The binder, an antibody Fv, covers a largely helical surface of shikimate kinase, where charged side chains surround a small hydrophobic patch and loops form the rim. The structures and binding outcomes described here are computed predictions, with no experimental measurements behind them.

Target sequence: MDLVVVNFMEDNQAGVSRLISEFLHRPVTDLNQEIVNLSGQTMDELTMSRGEENLRQIEHDVFGAKLAERNVVLTAPSHVLTRYENLKMLQETGAFVVVLKDQKNADKTFEAMLEQNFGHDRMIDAAELSTKEAARRVAACWSTQKAA

Starting design: VH: EVQLQESGPSLVKPSQTLSLTCSVTGDSIRNNRWSWIRKFPGNKLEYMGYINSSGSTYYHPSLKSRISITRDTSKNQHYLQLSSVTTEDTATYYCANGYGEYWGEGTLVTVSA VL: DIVLTQSPATLSVTPGDSVSLSCRASQSVDELLHWYQQKSHESPRLLIKYADERASGIPSRFSGSGSGTDFTLSINSVETEDFGMYFCQQRFQPPFTFGGGTKLEIK

Modelled complex:
């Protein structure tokens, strides 16, 4: 079963990914880092060279390819699920989804939609958590599901 | 309790291949990441590389052309090979789990003519 | 590679003193910083994991702090068994580099 972490916290994505990998003892794919690795360009460079629409398509393609690998741990920024096709892929693959919320500056309608789709127990309020605390809560959430 | 023990020759000649074995007891090597670290004279530690539970590897870029880390899950062992050694490869070699919780006792390998 | 700079290189103290050892990273490693102790003729021993969490069996006189680029290992009331080498290691990105070490020695 895939674990997919949707992160609203914009400035800690790499650290969260590494800490989740450390705590679960599993490789974690960070979607942005995977795109950087495959393209040889930073996300800023890709935005400048390819434009927003092409970047969203690259995200979609890489996201789908990683989900198809089964038994992966994938972290992604929250905007990836604003694209309906990505949300649909998560629902159809049966991935275990955990959301790291940012209560202070998040789109409340979008967060509510995610809660409706994945459940209240998959939503972690991370606004006042350190990167390590956020990663620990994700790991705990996954471990509780495995025990159930 | 998880325990690790390095074994192999203590003396290797320049240009030969250094081969070491790490024997693990108390857990299956499938369940963890396994690393090799070496300590040079003068107390400098170098992270050499690891093998994941999937069997995939990572190698330090400076060693990538000479290093191989492999495993035999049926023997619960993992292995280090370092080819084309020089006197600068003289060090104490440790195996450890990839998260630094468990270390072997270390084995001094001297590279000398 | 992420470079870790430890200071001081050597710290001479009397048992009972309290000391702080510094580790500075060339770029942010978030909280992914471990501290190890290595006494003569022994293997490295994990003391502090993820900047501030004592590993199992580590006495409470050891503590860690910091995040990002600046990290500190503190030893409150040094005991004679604490003399030896101390290394930091970052685990933010491979290769998981170590600092050059601080030698804690008796004055």
């Amino acid at each position: 079963m895939d674990l997919v972490v949707v992160n609203f916290m914009e400035d800690n994505q790499a650290g969260v990914s590494r800490l989740i990998s450390e705590f679960l003892h599993r490789p974690v794919t960070d979607l942005n880092q995977e795109i950087v690795n495959l393209s040889g360009q930073t996300m800023d460079e890709l935005t400048m060279s390819r434009g927003e629409e092409n970047l969203r398509q690259i995200e979609h393609d890489v996201f789908g390819a990683k989900l198809a690998e089964r038994n992966v741990v994938l972290t992604a920024p929250s905007h990836v699920l604003t694209r309906y096709e990505n949300l649909k892929m998560l629902q159809e693959t049966g991935a275990f989804v955990v959301v790291l919320k940012d209560q202070k500056n998040a789109d409340k309608t979008f967060e509510a939609m995610l809660e409706q789709n994945f459940g209240h127990d998959r939503m972690i309020d991370a606004a006042e958590l350190s990167t390590k605390e956020a990663a620990r809560r994700v790991a705990a959430c996954w471990s509780t599901q495995k025990a159930a | 309790e998880v325990q690790l023990q390095e074994s192999g020759p203590s003396l290797v000649k320049p240009s030969q291949t250094l081969s070491l074995t790490c024997s693990v007891t108390g857990d299956s090597i499938r369940n963890n990441r396994w690393s090799w670290i070496r300590k040079f004279p003068g107390n400098k530690l170098e992270y050499m590389g690891y093998i994941n539970s999937s069997g995939s590897t990572y190698y330090h870029p400076s060693l990538k052309s000479r290093i191989s880390i492999t495993r035999d899950t049926s023997k619960n062992q993992h292995y280090l090979q370092l080819s084309s050694v020089t006197t600068e490869d003289t060090a104490t070699y440790y195996c450890a789990n990839g998260y630094g919780e468990y270390w072997g006792e270390g084995t001094l390998v001297t590279v000398s003519a | 590679d992420i470079v870790l700079t430890q200071s001081p290189a050597t710290l001479s103290v009397t048992p009972g003193d309290s000391v702080s050892l510094s580790c500075r990273a060339s770029q942010s490693v978030d909280e992914l910083l471990h501290w190890y102790q290595q006494k003569s003729h022994e293997s490295p021993r994990l003391l502090i994991k993820y900047a501030d969490e004592r590993a199992s069996g580590i006495p409470s006189r050891f503590s860690g702090s910091g995040s990002g680029t600046d990290f500190t290992l503190s030893i409150n009331s040094v005991e004679t068994e604490d003399f030896g080498m101390y290394f930091c290691q970052q685990r933010f990105q491979p290769p998981f580099t170590f600092g050059g070490g601080t030698k804690l020695e008796i004055k």

Numbering runs sequentially along each chain rather than by an antibody scheme. Binder residues are marked VH or VL; unmarked residues belong to the target. Each mutant is made from, and compared with, the baseline, meaning the best design so far.

At the start, VL Leu32 and VL Tyr50 lie against the helix bearing Leu19 and Glu22. VL Arg91 pairs with Glu22, VL Asp52 and VL Glu53 face the basic pair Lys132 and Arg136, and VH Tyr99 rests on Glu22 and His25.

The first mutant combines VL D52S and VL R91S, and its predicted affinity is severely compromised. Serine is short and neutral, so it can reproduce neither the VL Asp52 salt bridge to Lys132 nor that of VL Arg91 to Glu22. No reliable binding pose emerges, and either loss could be responsible.

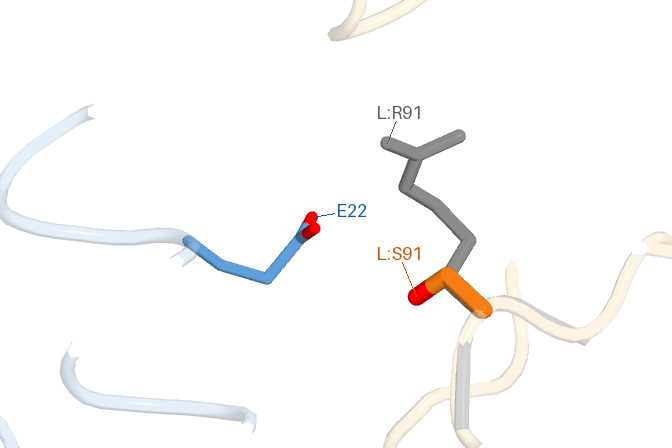
VL R91S is overlaid on the baseline pose near Glu22, with the old side chain gray, the new one orange and the target blue. Each close-up shows one of several predicted models, with close polar atoms joined by dashes; the description keeps to bonds found in a majority of the models.

According to the prediction, VL D30N with VL Y50D makes the binder far worse at holding the target. VL Asp30 only grazes Gly15 and Thr131, whereas VL Tyr50 covers Leu19, Glu22 and Phe23 and hydrogen-bonds to Glu22. The mutant cannot be placed confidently, plausibly because aspartate removes the ring and brings negative charge near Glu22.

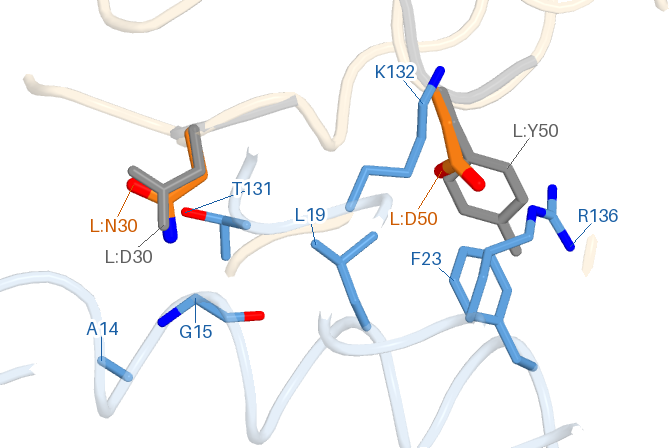
VL Y50D and VL D30N are overlaid on the baseline pose near Gly15, Leu19, Phe23 and Thr131.

As far as modelled binding goes, VL Y50F with VL D52Y is strongly detrimental. Phenylalanine keeps the ring but lacks the hydroxyl that bonds to Glu22, while tyrosine substitutes neutral bulk for the charge facing Lys132. The pose is uncertain, and the two effects cannot be separated.

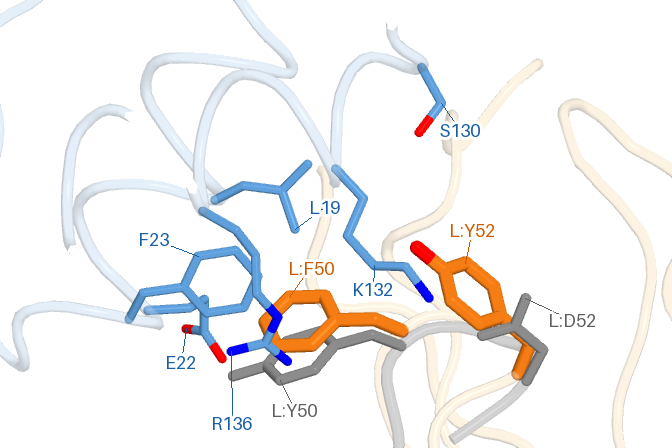
VL Y50F and VL D52Y are overlaid on the baseline pose near Leu19, Glu22, Phe23 and Lys132.

Expected affinity for VL D52K with VL R91L falls sharply. Lysine would confront Lys132 with a like charge, and leucine offers Glu22 no polar partner. Both salt bridges are again forfeited, which may explain why no dependable pose is found.

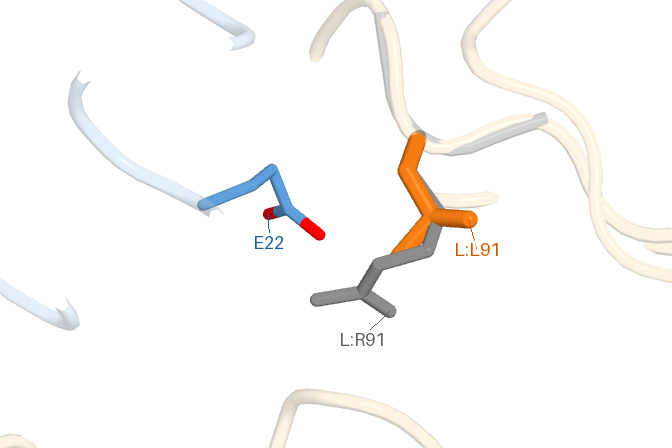
VL R91L is overlaid on the baseline pose beside Glu22.

VL D52R with VL E53L is predicted to leave the binder much less able to hold the target. Both original carboxylates pair with Lys132, and VL Glu53 also reaches Arg136. The new contacts are unresolved, but an acidic stretch of CDR-L2 turned positive probably suits this basic patch poorly.

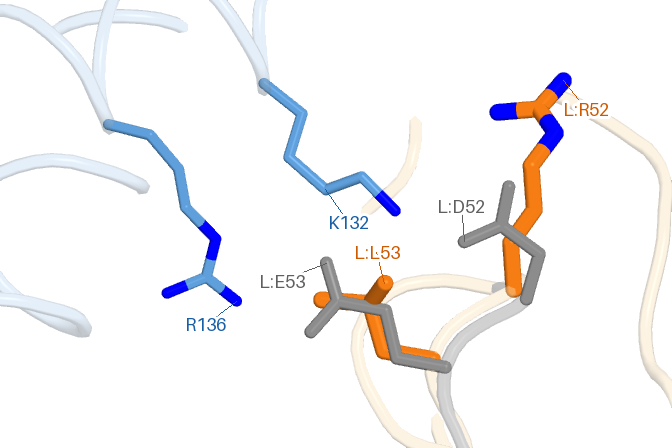
VL E53L and VL D52R are overlaid on the baseline pose beside Lys132 and Arg136.

For computed binding, VH Y99G with VL Y50H is highly detrimental. Glycine removes the ring lying on Glu22 and His25, and the smaller, more polar histidine may cover Leu19 and Phe23 less well than tyrosine. Two neighbours of Glu22 change together, and no trustworthy pose results.

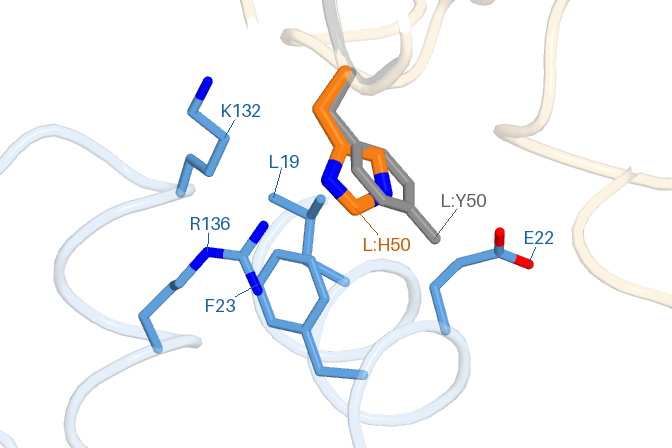
VL Y50H is overlaid on the baseline pose near Leu19, Glu22 and Phe23.

Predicted affinity for VL L32F with VL D52L is greatly reduced. VL Leu32 fits against Arg18, Leu19 and Glu22, where a rigid ring may be too large, and leucine at VL 52 cannot pair with Lys132. Without a reliable pose, crowding and lost charge both remain possible causes.

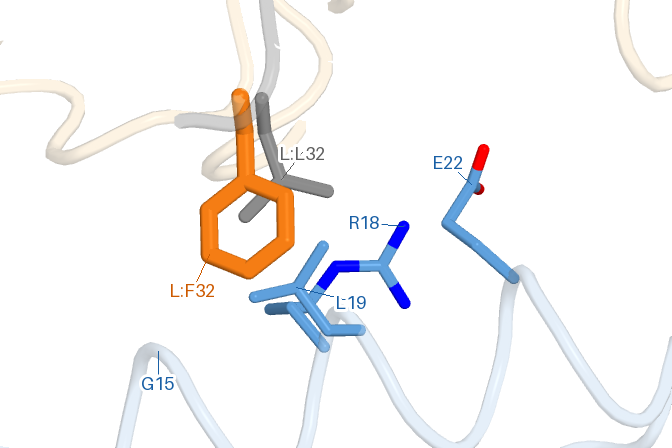
VL L32F is overlaid on the baseline pose among Gly15, Arg18, Leu19 and Glu22.

In the prediction, VH Y99I with VL D52Y greatly weakens the hold on the target. Isoleucine replaces the ring on Glu22 and His25 with a branched aliphatic group, and the VL Asp52 salt bridge is again removed. The complex is unresolved, so the result does not establish that VH 99 needs a ring.

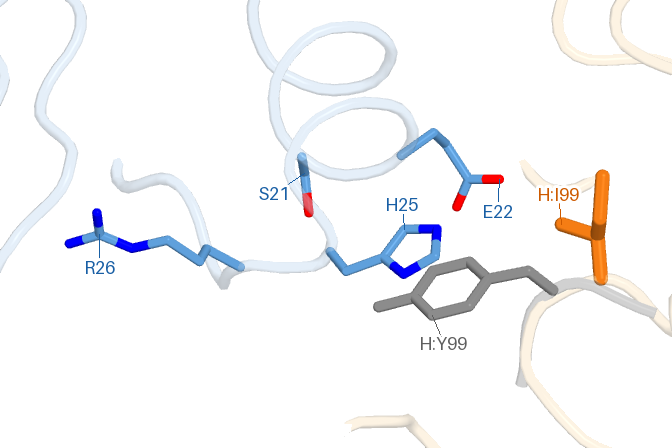
VH Y99I is overlaid on the baseline pose near Ser21, Glu22, His25 and Arg26.

In terms of expected binding, VH Y99F with VL Y50T is very harmful. The VH replacement removes only a hydroxyl, whereas threonine is probably too short to span Leu19, Glu22 and Phe23. Suspicion therefore falls mainly on the loss of VL Tyr50, although the pose is uncertain and neither change is isolated.

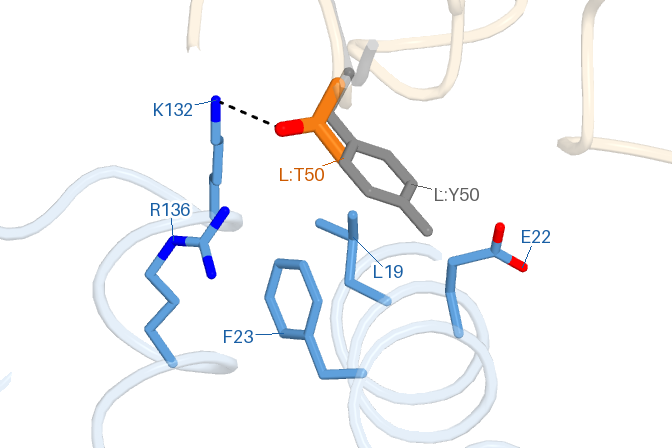
VL Y50T is shown with Leu19, Glu22, Phe23, Lys132 and Arg136.

Computed affinity for VH N32G with VL F92L is improved. VH Asn32 has no steady contact, and the glycine only brushes His25. VL Leu92 keeps the backbone hydrogen bond to Arg18 but lacks the ring's packing on Ala14. Elsewhere, VL Glu31 gains a hydrogen bond to Ser130 and VL Arg91 loses its packing against Glu22. These small shifts do not clearly explain the gain. Both replacements enter the baseline.

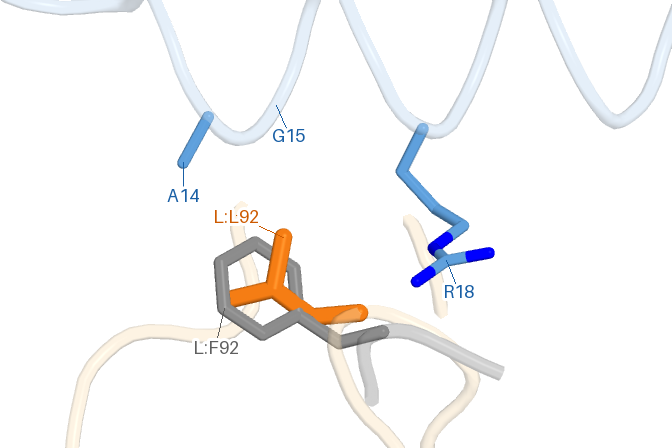
VL F92L is shown with Ala14, Gly15 and Arg18.

According to the prediction, VH Y99W with VL L92V makes the binder hold the target far less well. Tryptophan may crowd the space that tyrosine occupies by Glu22 and His25, and valine, branched close to the main chain, could disturb the backbone bond to Arg18. No dependable pose is available to test either idea.

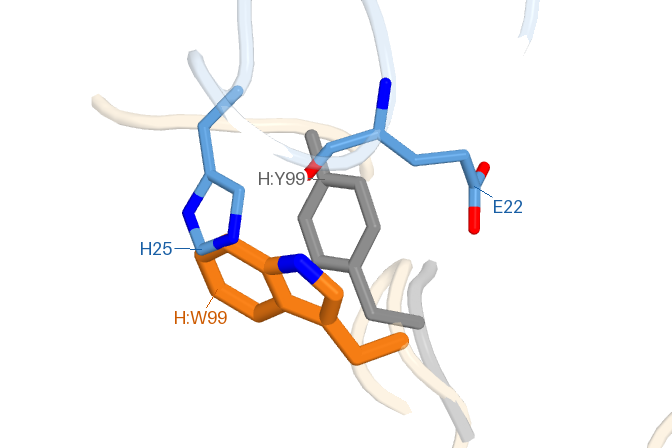
VH Y99W is overlaid on the baseline pose beside Glu22 and His25.

As far as predicted binding goes, VH S54T with VL P94D is beneficial. Serine and threonine at VH 54 both merely skim Pro27. At VL 94, however, a marginal proline contact becomes a salt bridge to Arg18, the likelier source of the gain, though it is not tested alone. VL Asp30 also acquires a hydrogen bond to Thr131, while VL Glu31 loses its bond to Ser130. Both replacements are carried forward.

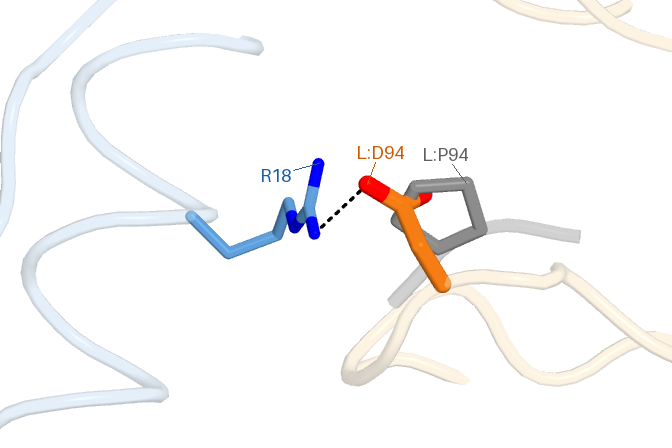
VL P94D is shown with Arg18.

Modelled affinity for VL E53T with VL R91E is badly compromised. Threonine gives up the salt bridges to Lys132 and Arg136, and glutamate reverses the charge facing Glu22. Lost attraction and added repulsion are a reasonable explanation, although the mutant has no reliable pose.

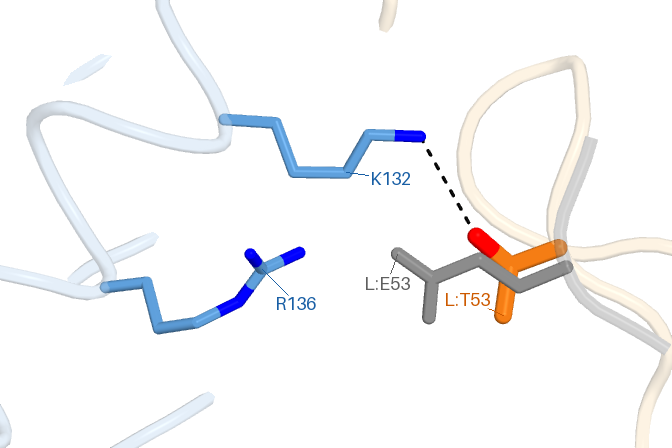
VL E53T is shown with Lys132 and Arg136.

VL R91N with VL Q93D is expected to make the binder much worse at holding the target. VL Asn91 hydrogen-bonds to Glu22 and, through its backbone, to Arg18, but the salt bridge is gone. VL Asp93, like the glutamine before it, hardly reaches Arg18. Packing is also lost between VH Asn52 and Pro27 and between VL Tyr50 and Glu22. A neutral hydrogen bond thus seems a poor substitute for the charge pair.

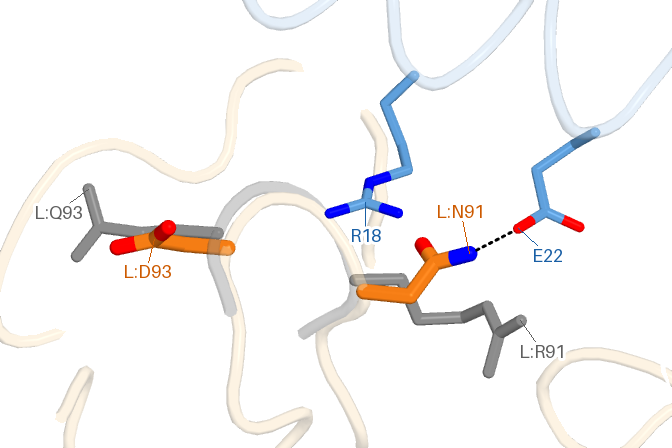
VL R91N and VL Q93D are shown with Arg18 and Glu22.

For modelled binding, VL E53R with VL L92I is strongly detrimental. Arginine would place positive charge against Lys132 and Arg136. In this baseline VL Leu92 rests on Ala14 as well as bonding to Arg18, and isoleucine's different branching might upset that fit. The new contacts cannot be assigned with confidence.

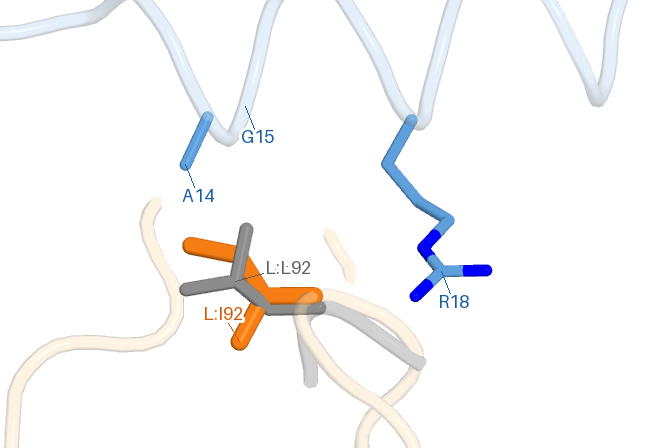
VL L92I is overlaid on the baseline pose near Ala14, Gly15 and Arg18.

Predicted affinity for VL E31V with VL Y50R drops steeply. Valine cannot accept the hydrogen bonds that VL Glu31 takes from the backbone of Thr131 and Lys132. Arginine exchanges the ring on Leu19 and Phe23 for a flexible cation near Lys132. Either change could account for the lack of a credible pose.

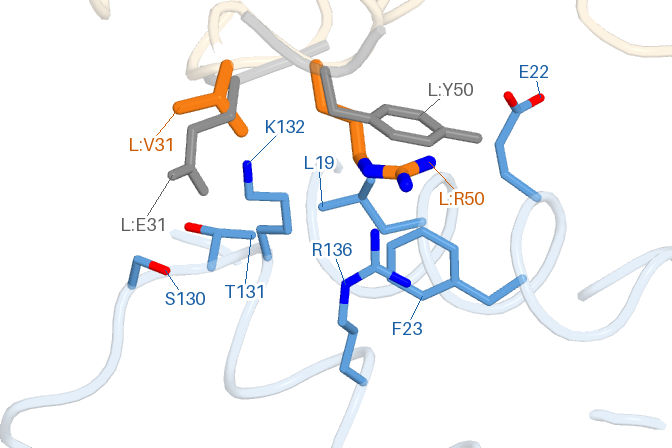
VL Y50R and VL E31V are overlaid on the baseline pose near Leu19, Phe23, Thr131 and Lys132.

According to the prediction, VH G32N with VH Y99V makes the binder better at holding the target. Valine stays against Glu22 but releases His25, which now hydrogen-bonds to the restored VH Asn32. VH Arg33 gives up a salt bridge to Glu22 and its proximity to the like-charged Arg18, and instead lies on His25 and bonds to Ser21 and the Arg26 backbone. VL Glu53 loses its packing on Lys132. The smaller valine may let CDR-H1 settle around His25, although the replacements are not separated. Both are kept.

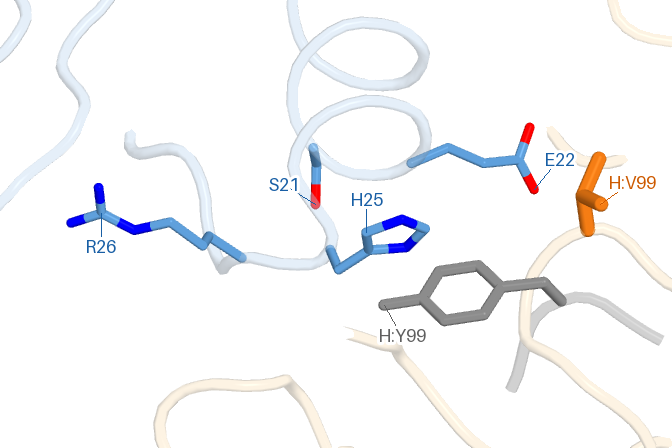
VH Y99V is shown with Ser21, Glu22, His25 and Arg26.

This last mutant is the best design overall, with a confidently modelled interface and far better predicted binding than the start. It carries VH S54T, VH Y99V, VL F92L and VL P94D, with VH 32 back to asparagine.

Final design: VH: EVQLQESGPSLVKPSQTLSLTCSVTGDSIRNNRWSWIRKFPGNKLEYMGYINSTGSTYYHPSLKSRISITRDTSKNQHYLQLSSVTTEDTATYYCANGVGEYWGEGTLVTVSA VL: DIVLTQSPATLSVTPGDSVSLSCRASQSVDELLHWYQQKSHESPRLLIKYADERASGIPSRFSGSGSGTDFTLSINSVETEDFGMYFCQQRLQDPFTFGGGTKLEIK

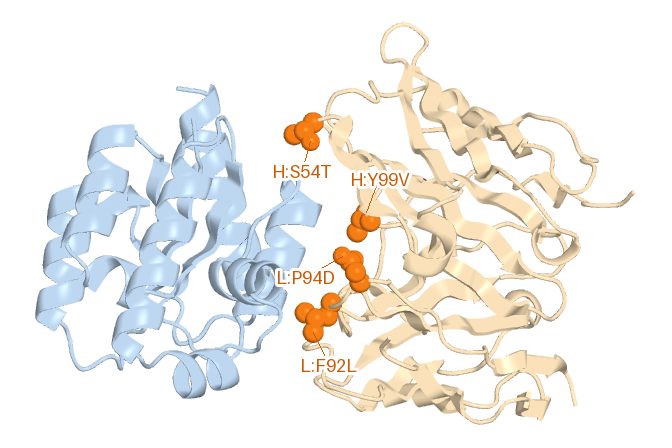
The final complex shows the target in pale blue, the binder in pale orange and side chains differing from the start as orange spheres.

The predictions favor a binder that matches this target's charges locally: acids at VL 52, VL 53 and VL 94 for Lys132, Arg136 and Arg18, respectively, and arginine at VL 91 for Glu22. Between these pairs, VL Tyr50 covers Leu19 and Phe23 while bonding to Glu22, and leucines at VL 32 and VL 92 lie along the same helix. At the rim, the favored arrangement has VL Asp30 and VL Glu31 bonding around Thr131, and a compact valine at VH 99, with the polar VH Asn32, VH Arg33, VH Asn52 and VH Ser53 gathered around His25.

The predictions disfavor neutralizing or reversing the charges at VL 52, VL 53 and VL 91, replacing VL Tyr50 and, more tentatively, enlarging VL 32 or VH 99 or putting valine or isoleucine at VL 92. Because every mutant changes two residues, these preferences are firmest where a position gives the same outcome alongside different partners.